The target is the UPF0102 protein DB30_00396, from Myxococcota.

Target sequence: MSKHDTRKRGRAGEDQAAALLLERGLEILDRNVTCAGAELDLIARDGETIVFVEVRSRADDLRGHPLETIDARKRSRLRRGATGWLVQRDLWERVPVRFDVVTLVGEHIQWLQDAF

Starting minibinder: MRRRRTREEIEEMREFLEYLLEQLEEGNLDIELYRKYVRSVIGRLSPEHRREAEAQFERVEADGGENAEPIRELLRLLMRFLDEDAEEEERRR

Co-folded model of the target and the binder:
């Protein structure tokens, strides 16, 4: 397998995250959408809960604690985007909501549920 | 039957309204998102504030619904009503 093929598969980290969610029984609702000025990576349904998933794919950031260092401005933007997505679908404050982080380190996947 | 709002929920609503106001000032307001969000916020106001906000929203829509000054006034009104409703809930505790 060439280095270019490996890099293309590494750039498909969101595909790996989506596959993990599907394997665990979640339904993928949307991907790579921009709403209310924020980019949302993956949006899934876990039963009645709508799950907004931020995907991170850089190994160097995981040498320490797997919890994130998504700063407060980024979290605020993600919450705003999530609200916009929910409002457009008449779901805002009508369904449980959760924010997860999936981090990809080479071949390893770490899924932190309810990260923020 | 309306549930009590947490301070965090009130702040999130205010911040979204401020985002809409910023988009309006930049000429980038998503009109459909604004309409849907405003209707949701109006539905969560106290009955007296809701009636007044509904009337103002209807006046904005009757005037075409896309003019900046009436929209600005409505967004500021909603932010004020959220603050007043939150203060009233705190006084009852």
């Amino acid at each position: 397998m060439s280095k270019h093929d490996t890099r293309k598969r590494g750039r498909a980290g969101e595909d790996q995250a989506a596959a993990l969610l599907l394997e665990r029984g979640l339904e993928i609702l949307d991907r790579n959408v921009t709403c209310a000025g924020a980019e949302l990576d993956l949006i899934a349904r876990d039963g009645e809960t709508i799950v907004f998933v931020e995907v991170r794919s850089r190994a160097d950031d995981l040498r320490g604690h797997p919890l994130e260092t998504i700063d407060a401005r980024k979290r605020s933007r993600l919450r705003r985007g999530a609200t916009g997505w929910l409002v457009q679908r008449d779901l805002w404050e009508r369904v449980p909501v959760r924010f997860d982080v999936v981090t990809l380190v080479g071949e390893h996947i770490q899924w932190l549920q309810d990260a923020f | 039957m309306r549930r009590r709002r947490t301070r965090e929920e009130i702040e999130e609503m205010r911040e979204f309204l401020e985002y809409l106001l910023e988009q309006l000032e930049e000429g980038n307001l998503d009109i459909e998102l604004y309409r849907k969000y405003v209707r949701s916020v109006i539905g969560r106001l106290s009955p007296e504030h809701r009636r007044e906000a509904e009337a103002q929203f209807e006046r904005v829509e009757a005037d075409g619904g896309e003019n900046a000054e009436p929209i600005r006034e409505l967004l500021r009104l909603l932010m004020r009503f959220l603050d007043e409703d939150a203060e009233e809930e705190e006084r009852r505790r």

Nothing here is measured in a laboratory: every structure and every outcome is a computed prediction.

## Mutant 1: Y19→G

Y19, in the binder's first helix, rests against the target's A36 and R80 and hydrogen-bonds to the backbone of its G37. Which should bind more strongly, the Y19→G mutant or the starting design?

Prediction: The starting design, by far, so it remains the current lead. The mutant has no reliable docked position. Glycine removes the whole side chain and is a poor helix former, and either effect could be responsible.

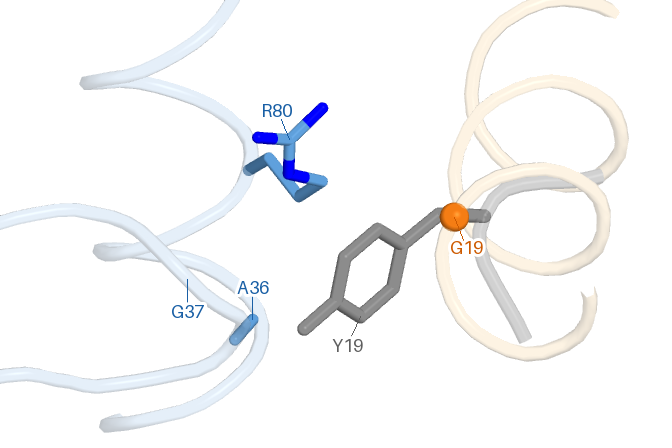
Y19→G beside the target's A36, G37 and R80, with old side chains gray, new ones orange and target residues blue in the close-ups. Here and below, any dashes link polar atoms that lie close in one sampled model; the description keeps to bonds found in a majority of the models.

## Mutant 2: L33→K and Y37→T

In the binder's second helix, L33 touches the target's A36 and V87, and Y37 touches its T83, V87 and W92. Are L33→K and Y37→T together likely to harm or help?

Prediction: Very harmful, apparently, and neither is kept. The mutant cannot be placed with confidence. A charge and a small polar side chain probably suit this largely nonpolar surface poorly, though their effects cannot be separated.

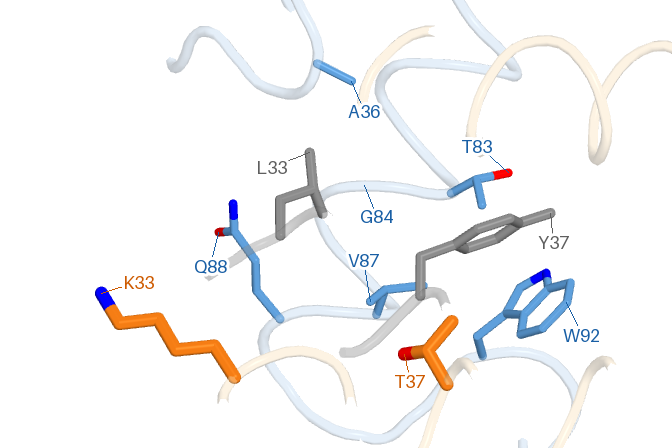
L33→K and Y37→T near the target's A36, T83, V87 and W92.

## Mutant 3: Y19→W

Back to the binder's Y19, which contacts the target's A36, G37 and R80. Is Y19→W expected to enhance or reduce affinity?

Prediction: It is expected to enhance it, and this mutant becomes the current lead. W19 still lies against A36 and R80, but the hydrogen bond to G37 is gone. A broad aromatic face seems to matter more here than the tyrosine hydroxyl.

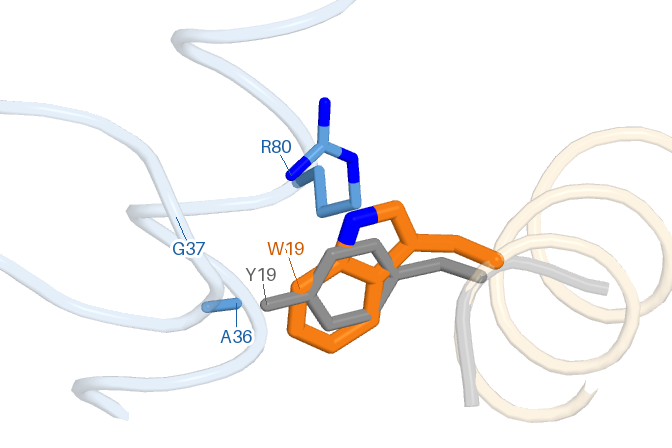
Y19→W with the target's A36, G37 and R80.

## Mutant 4: Y37→M

The binder's Y37 spans the target's T83, V87 and W92. What happens to predicted binding with Y37→M?

Prediction: It is roughly unchanged, and the current lead keeps Y37. M37 retains only the W92 contact. Elsewhere, the binder's K36 loses its hydrogen bond to the backbone of the target's Q88, while binder residues E9 and E12 approach the target's similarly charged E93. A long, flexible, nonpolar side chain may be an adequate substitute for the ring.

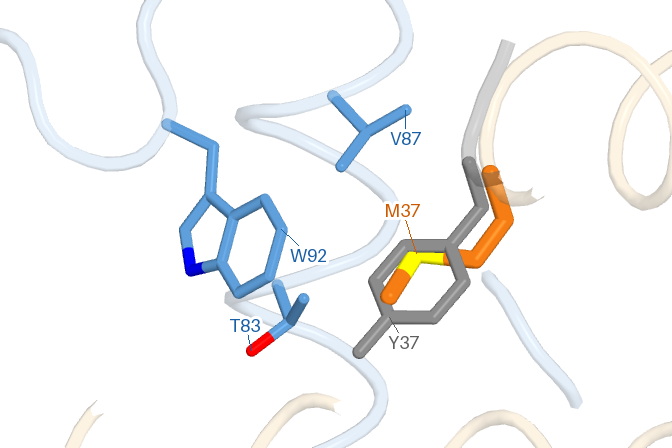
Y37→M with the target's T83, V87 and W92.

## Mutant 5: Y37→I

Take Y37 again, with the same three partners on the target. Should we expect gain, loss or no change from Y37→I?

Prediction: Loss, so Y37 stays. I37 touches only V87. Isoleucine is shorter than tyrosine or methionine and branches near the backbone, which suggests that this position needs reach as well as nonpolar character.

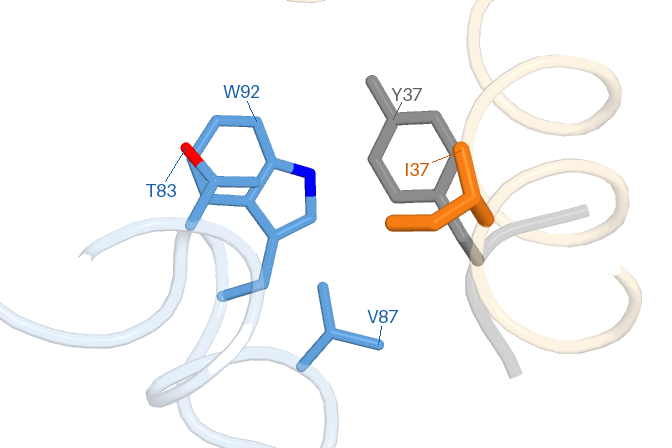
Y37→I with the target's T83, V87 and W92.

## Mutant 6: W19→Q and L33→Y

The binder's W19 leans on the target's A36 and R80, and its L33 on A36 and V87. With W19→Q and L33→Y, which way, if any, does modelled binding move?

Prediction: Steeply downward, and both replacements are dropped. No dependable complex emerges. Glutamine gives up the aromatic face and tyrosine may crowd leucine's site, but we cannot tell which matters more.

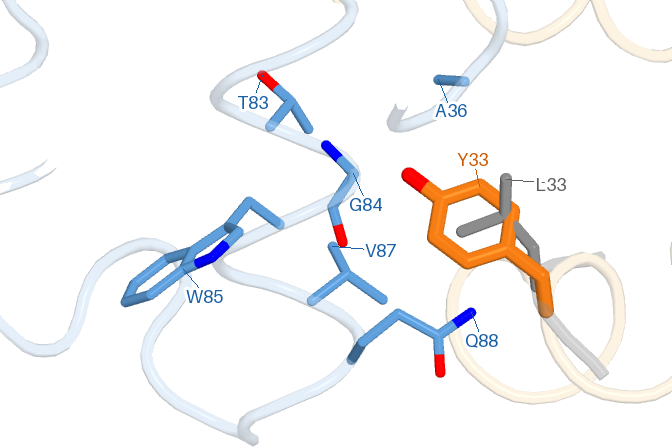
L33→Y, with the mutant laid onto the earlier design's pose, near the target's A36, G84, V87 and Q88.

## Mutant 7: E12→D

E12, in the binder's first helix, only grazes the target's R79. Set E12→D against the current lead: which is predicted to bind more strongly?

Prediction: The mutant appears stronger and takes over as the current lead. D12 still only grazes R79, but the binder's W19 now meets the target's G37, and its S40 hydrogen-bonds to the target's W92. The shorter acid may let the helices settle more closely, though its own contact explains little.

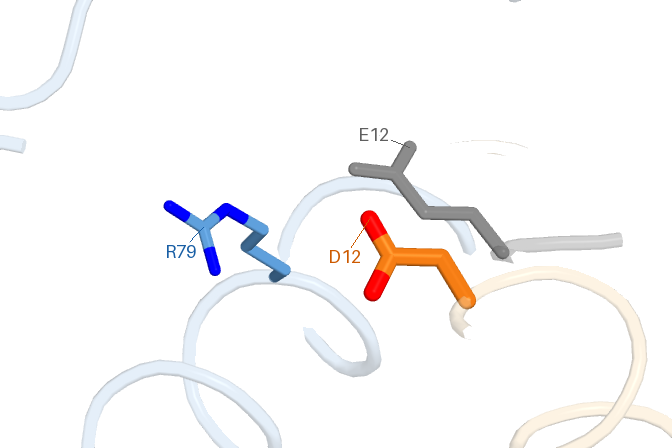
E12→D beside the target's R79.

## Mutant 8: D12→Q

Now consider that aspartate, lightly touching the target's R79. Is D12→Q likely to be harmful or helpful?

Prediction: Harmful, apparently, so D12 is retained. Q12 brushes R79 too, but the binder's W19 loses its contact with the target's G37. Glutamine is as long as glutamate and uncharged, so the results at this position suggest a preference for a short acid near the arginine.

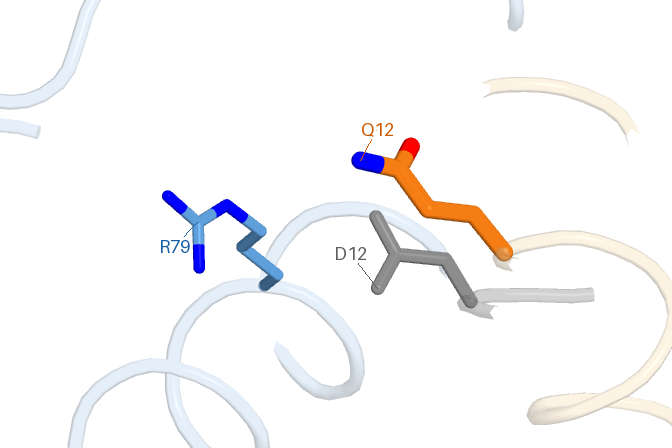
D12→Q beside the target's R79.

## Mutant 9: L33→Q

In the current lead, L33 sits against the target's V87. Do we expect L33→Q to raise or lower affinity?

Prediction: It is expected to lower it greatly, and L33 stays. Q33 only skims the target's G84, V87 and Q88, and a new hydrogen bond from the binder's W19 to the backbone of the target's A36 does not compensate. A polar amide is probably a poor partner for valine. Position 33 may therefore have contributed to both earlier double-mutant outcomes.

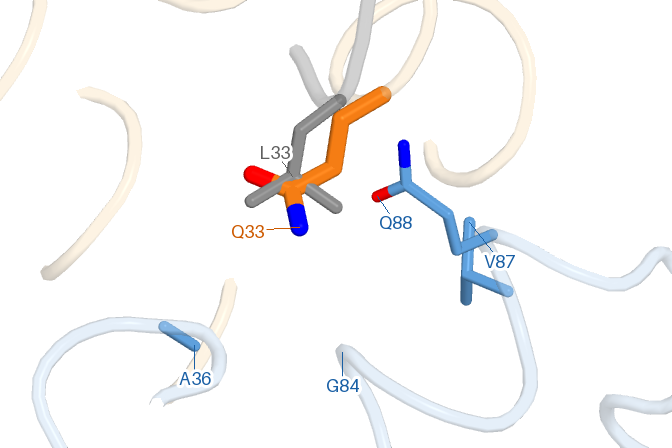
L33→Q among the target's A36, G84, V87 and Q88.

## Mutant 10: E8→Q and E15→D

Two acids in the binder's first helix form salt bridges, E8 with the target's R79 and E15 with its R80. What becomes of predicted binding if we make both E8→Q and E15→D?

Prediction: It improves, and the current lead takes both replacements. Q8 rests against R79 without a salt bridge, while D15 keeps the bridge to R80. The shorter acid may fit better, or the charge at position 8 may be unnecessary, but neither replacement is tested alone.

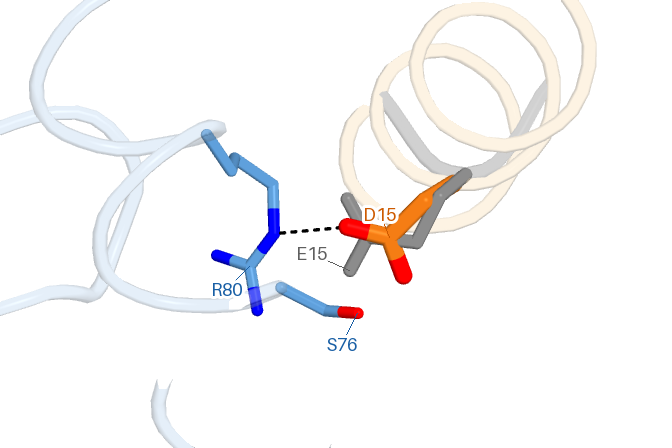
E15→D with the target's S76 and R80.

## Mutant 11: E11→A

E11, also in the binder's first helix, has no lasting contact with the target. Gain, loss or no change in modelled binding from E11→A?

Prediction: No real change, and the current lead stands. A11 makes no lasting contact either, so this charge seems to contribute little to the interface.

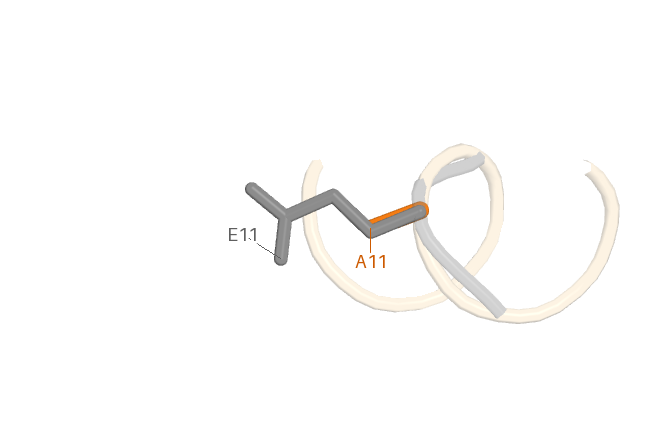
E11→A, with no target residue close enough to be drawn.

## Mutant 12: V41→L

V41, in the binder's second helix, does not consistently touch the target. In which direction, if any, should V41→L move binding?

Prediction: Essentially neither, so V41 stays. L41 just reaches the target's W92. The binder's M13, L33 and Y37 gain contacts with the target's W92, A36 and V87, respectively. Meanwhile, its L33 and K36 leave V87, and its D15 loses the bridge to the target's R80. These changes may simply cancel.

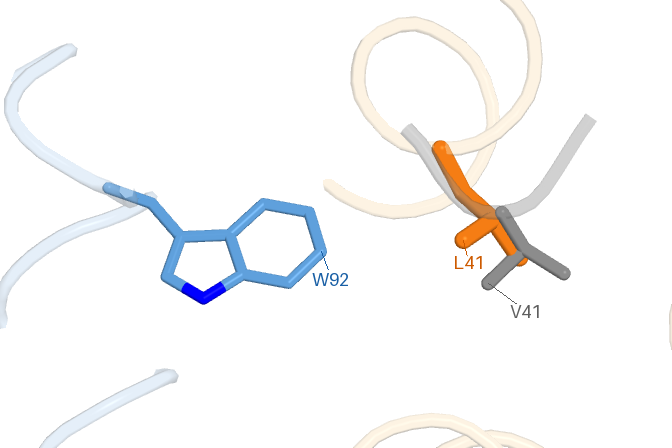
V41→L beside the target's W92.

## Mutant 13: F16→L and R44→K

F16, in the binder's first helix, nestles among the target's A36, R80, T83 and G84. R44, in the second, forms a salt bridge with the target's E93. Which should bind more strongly, the current lead or a mutant with F16→L and R44→K?

Prediction: The current lead, by a wide margin, so neither replacement is kept. L16 hardly reaches those four residues. K44 loses the bridge and lies against the target's W92, close to the like charge of its R94.

The binder shifts, gaining some contacts with the target's W92 and G84 but losing its D15 salt bridge and the contacts of L33 and K36 with the target's V87. An underfilled site and a misplaced charge are both plausible causes, and we cannot separate them.

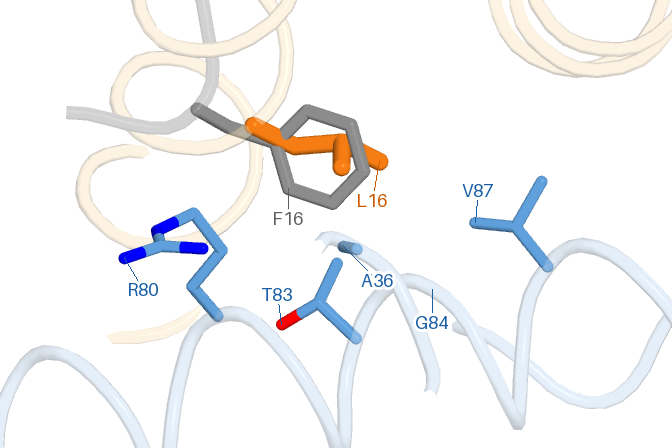
F16→L among the target's A36, R80, T83, G84 and V87.

## Mutant 14: D15→T

The binder's D15 pairs with the target's R80. Should D15→T harm or help?

Prediction: It appears harmful, and D15 remains. T15 only brushes the target's S76. The binder's W19 loses the target's G37, and its S40 loses hydrogen bonds to the target's W92 and E93, although binder residues M13 and Y37 gain nonpolar contacts. The missing charge is a likely cause. However, V41→L loses the same bridge without penalty, so the wider rearrangement may matter too.

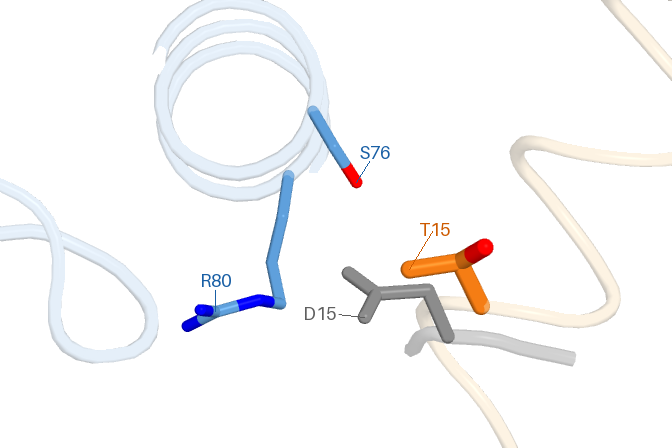
D15→T with the target's S76 and R80.

## Mutant 15: R51→A

R51, in the binder's third helix, makes no persistent contact with the target. Is R51→A expected to strengthen or weaken binding?

Prediction: It is expected to do neither, and the current lead is unchanged. A51 also stays clear of the target, which probably explains the indifference.

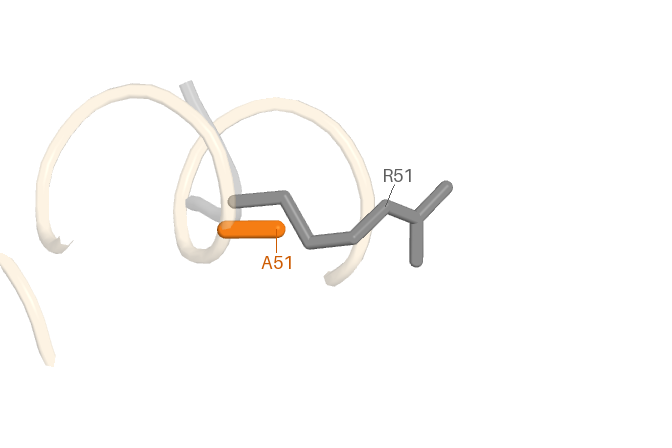
R51→A, with no target residue near enough to show.

## Mutant 16: E48→A

E48, in the same binder helix, likewise has no regular partner on the target. What does E48→A do to predicted binding?

Prediction: Very little, and E48 stays. A48 gains no contact, so the position appears to lie outside the interface.

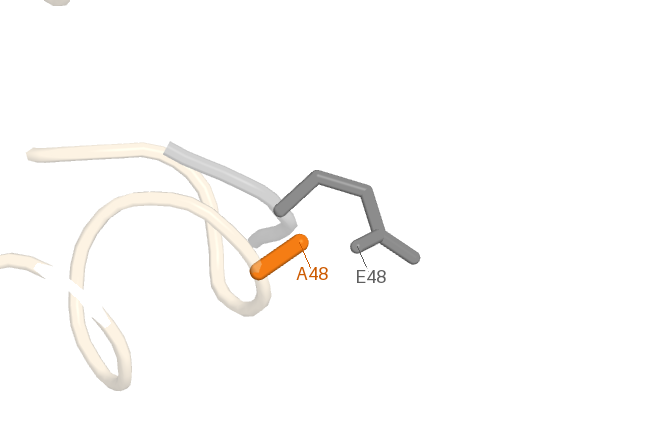
E48→A, with no target residue within drawing range.

## What this target wants

The best design overall carries E8→Q, E12→D, E15→D and Y19→W. It is predicted to bind far better than the starting design, with a confidently modelled interface.

Final sequence: MRRRRTRQEIEDMRDFLEWLLEQLEEGNLDIELYRKYVRSVIGRLSPEHRREAEAQFERVEADGGENAEPIRELLRLLMRFLDEDAEEEERRR

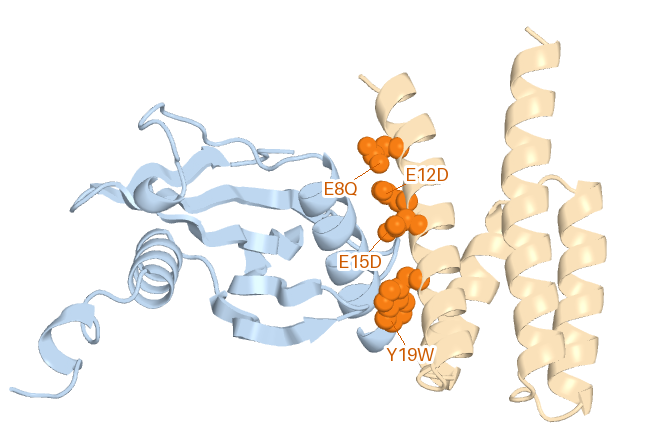
The whole final complex, with the target pale blue, the binder pale orange and the side chains that differ from the start as orange spheres.

The predictions favor an aromatic center on the binder's first helix. W19 covers the target's A36, G37 and R80, and F16 fits among its A36, R80, T83 and G84. Beside them, short acids face the target's arginines: in the final model D12 forms a salt bridge with R79 and D15 with R80, while Q8 rests against R79.

On the binder's second helix, the predictions favor leucine at 33, against the target's V87, and a long side chain at 37, where tyrosine touches the target's T83 and methionine does about as well. Polar contacts complete the interface. The binder's K36 pairs with the target's D90, its R44 pairs with E93, and its S40 hydrogen-bonds to W92 and E93. K36 and S40 are never replaced, and F16 and R44 only together, so their individual importance is uncertain.

The predictions argue against glycine at binder position 19, a polar side chain at 33, a short branched one at 37, and neutral replacements for the acids at 12 and 15. The replacements tried at 11, 41, 48 and 51 make little predicted difference.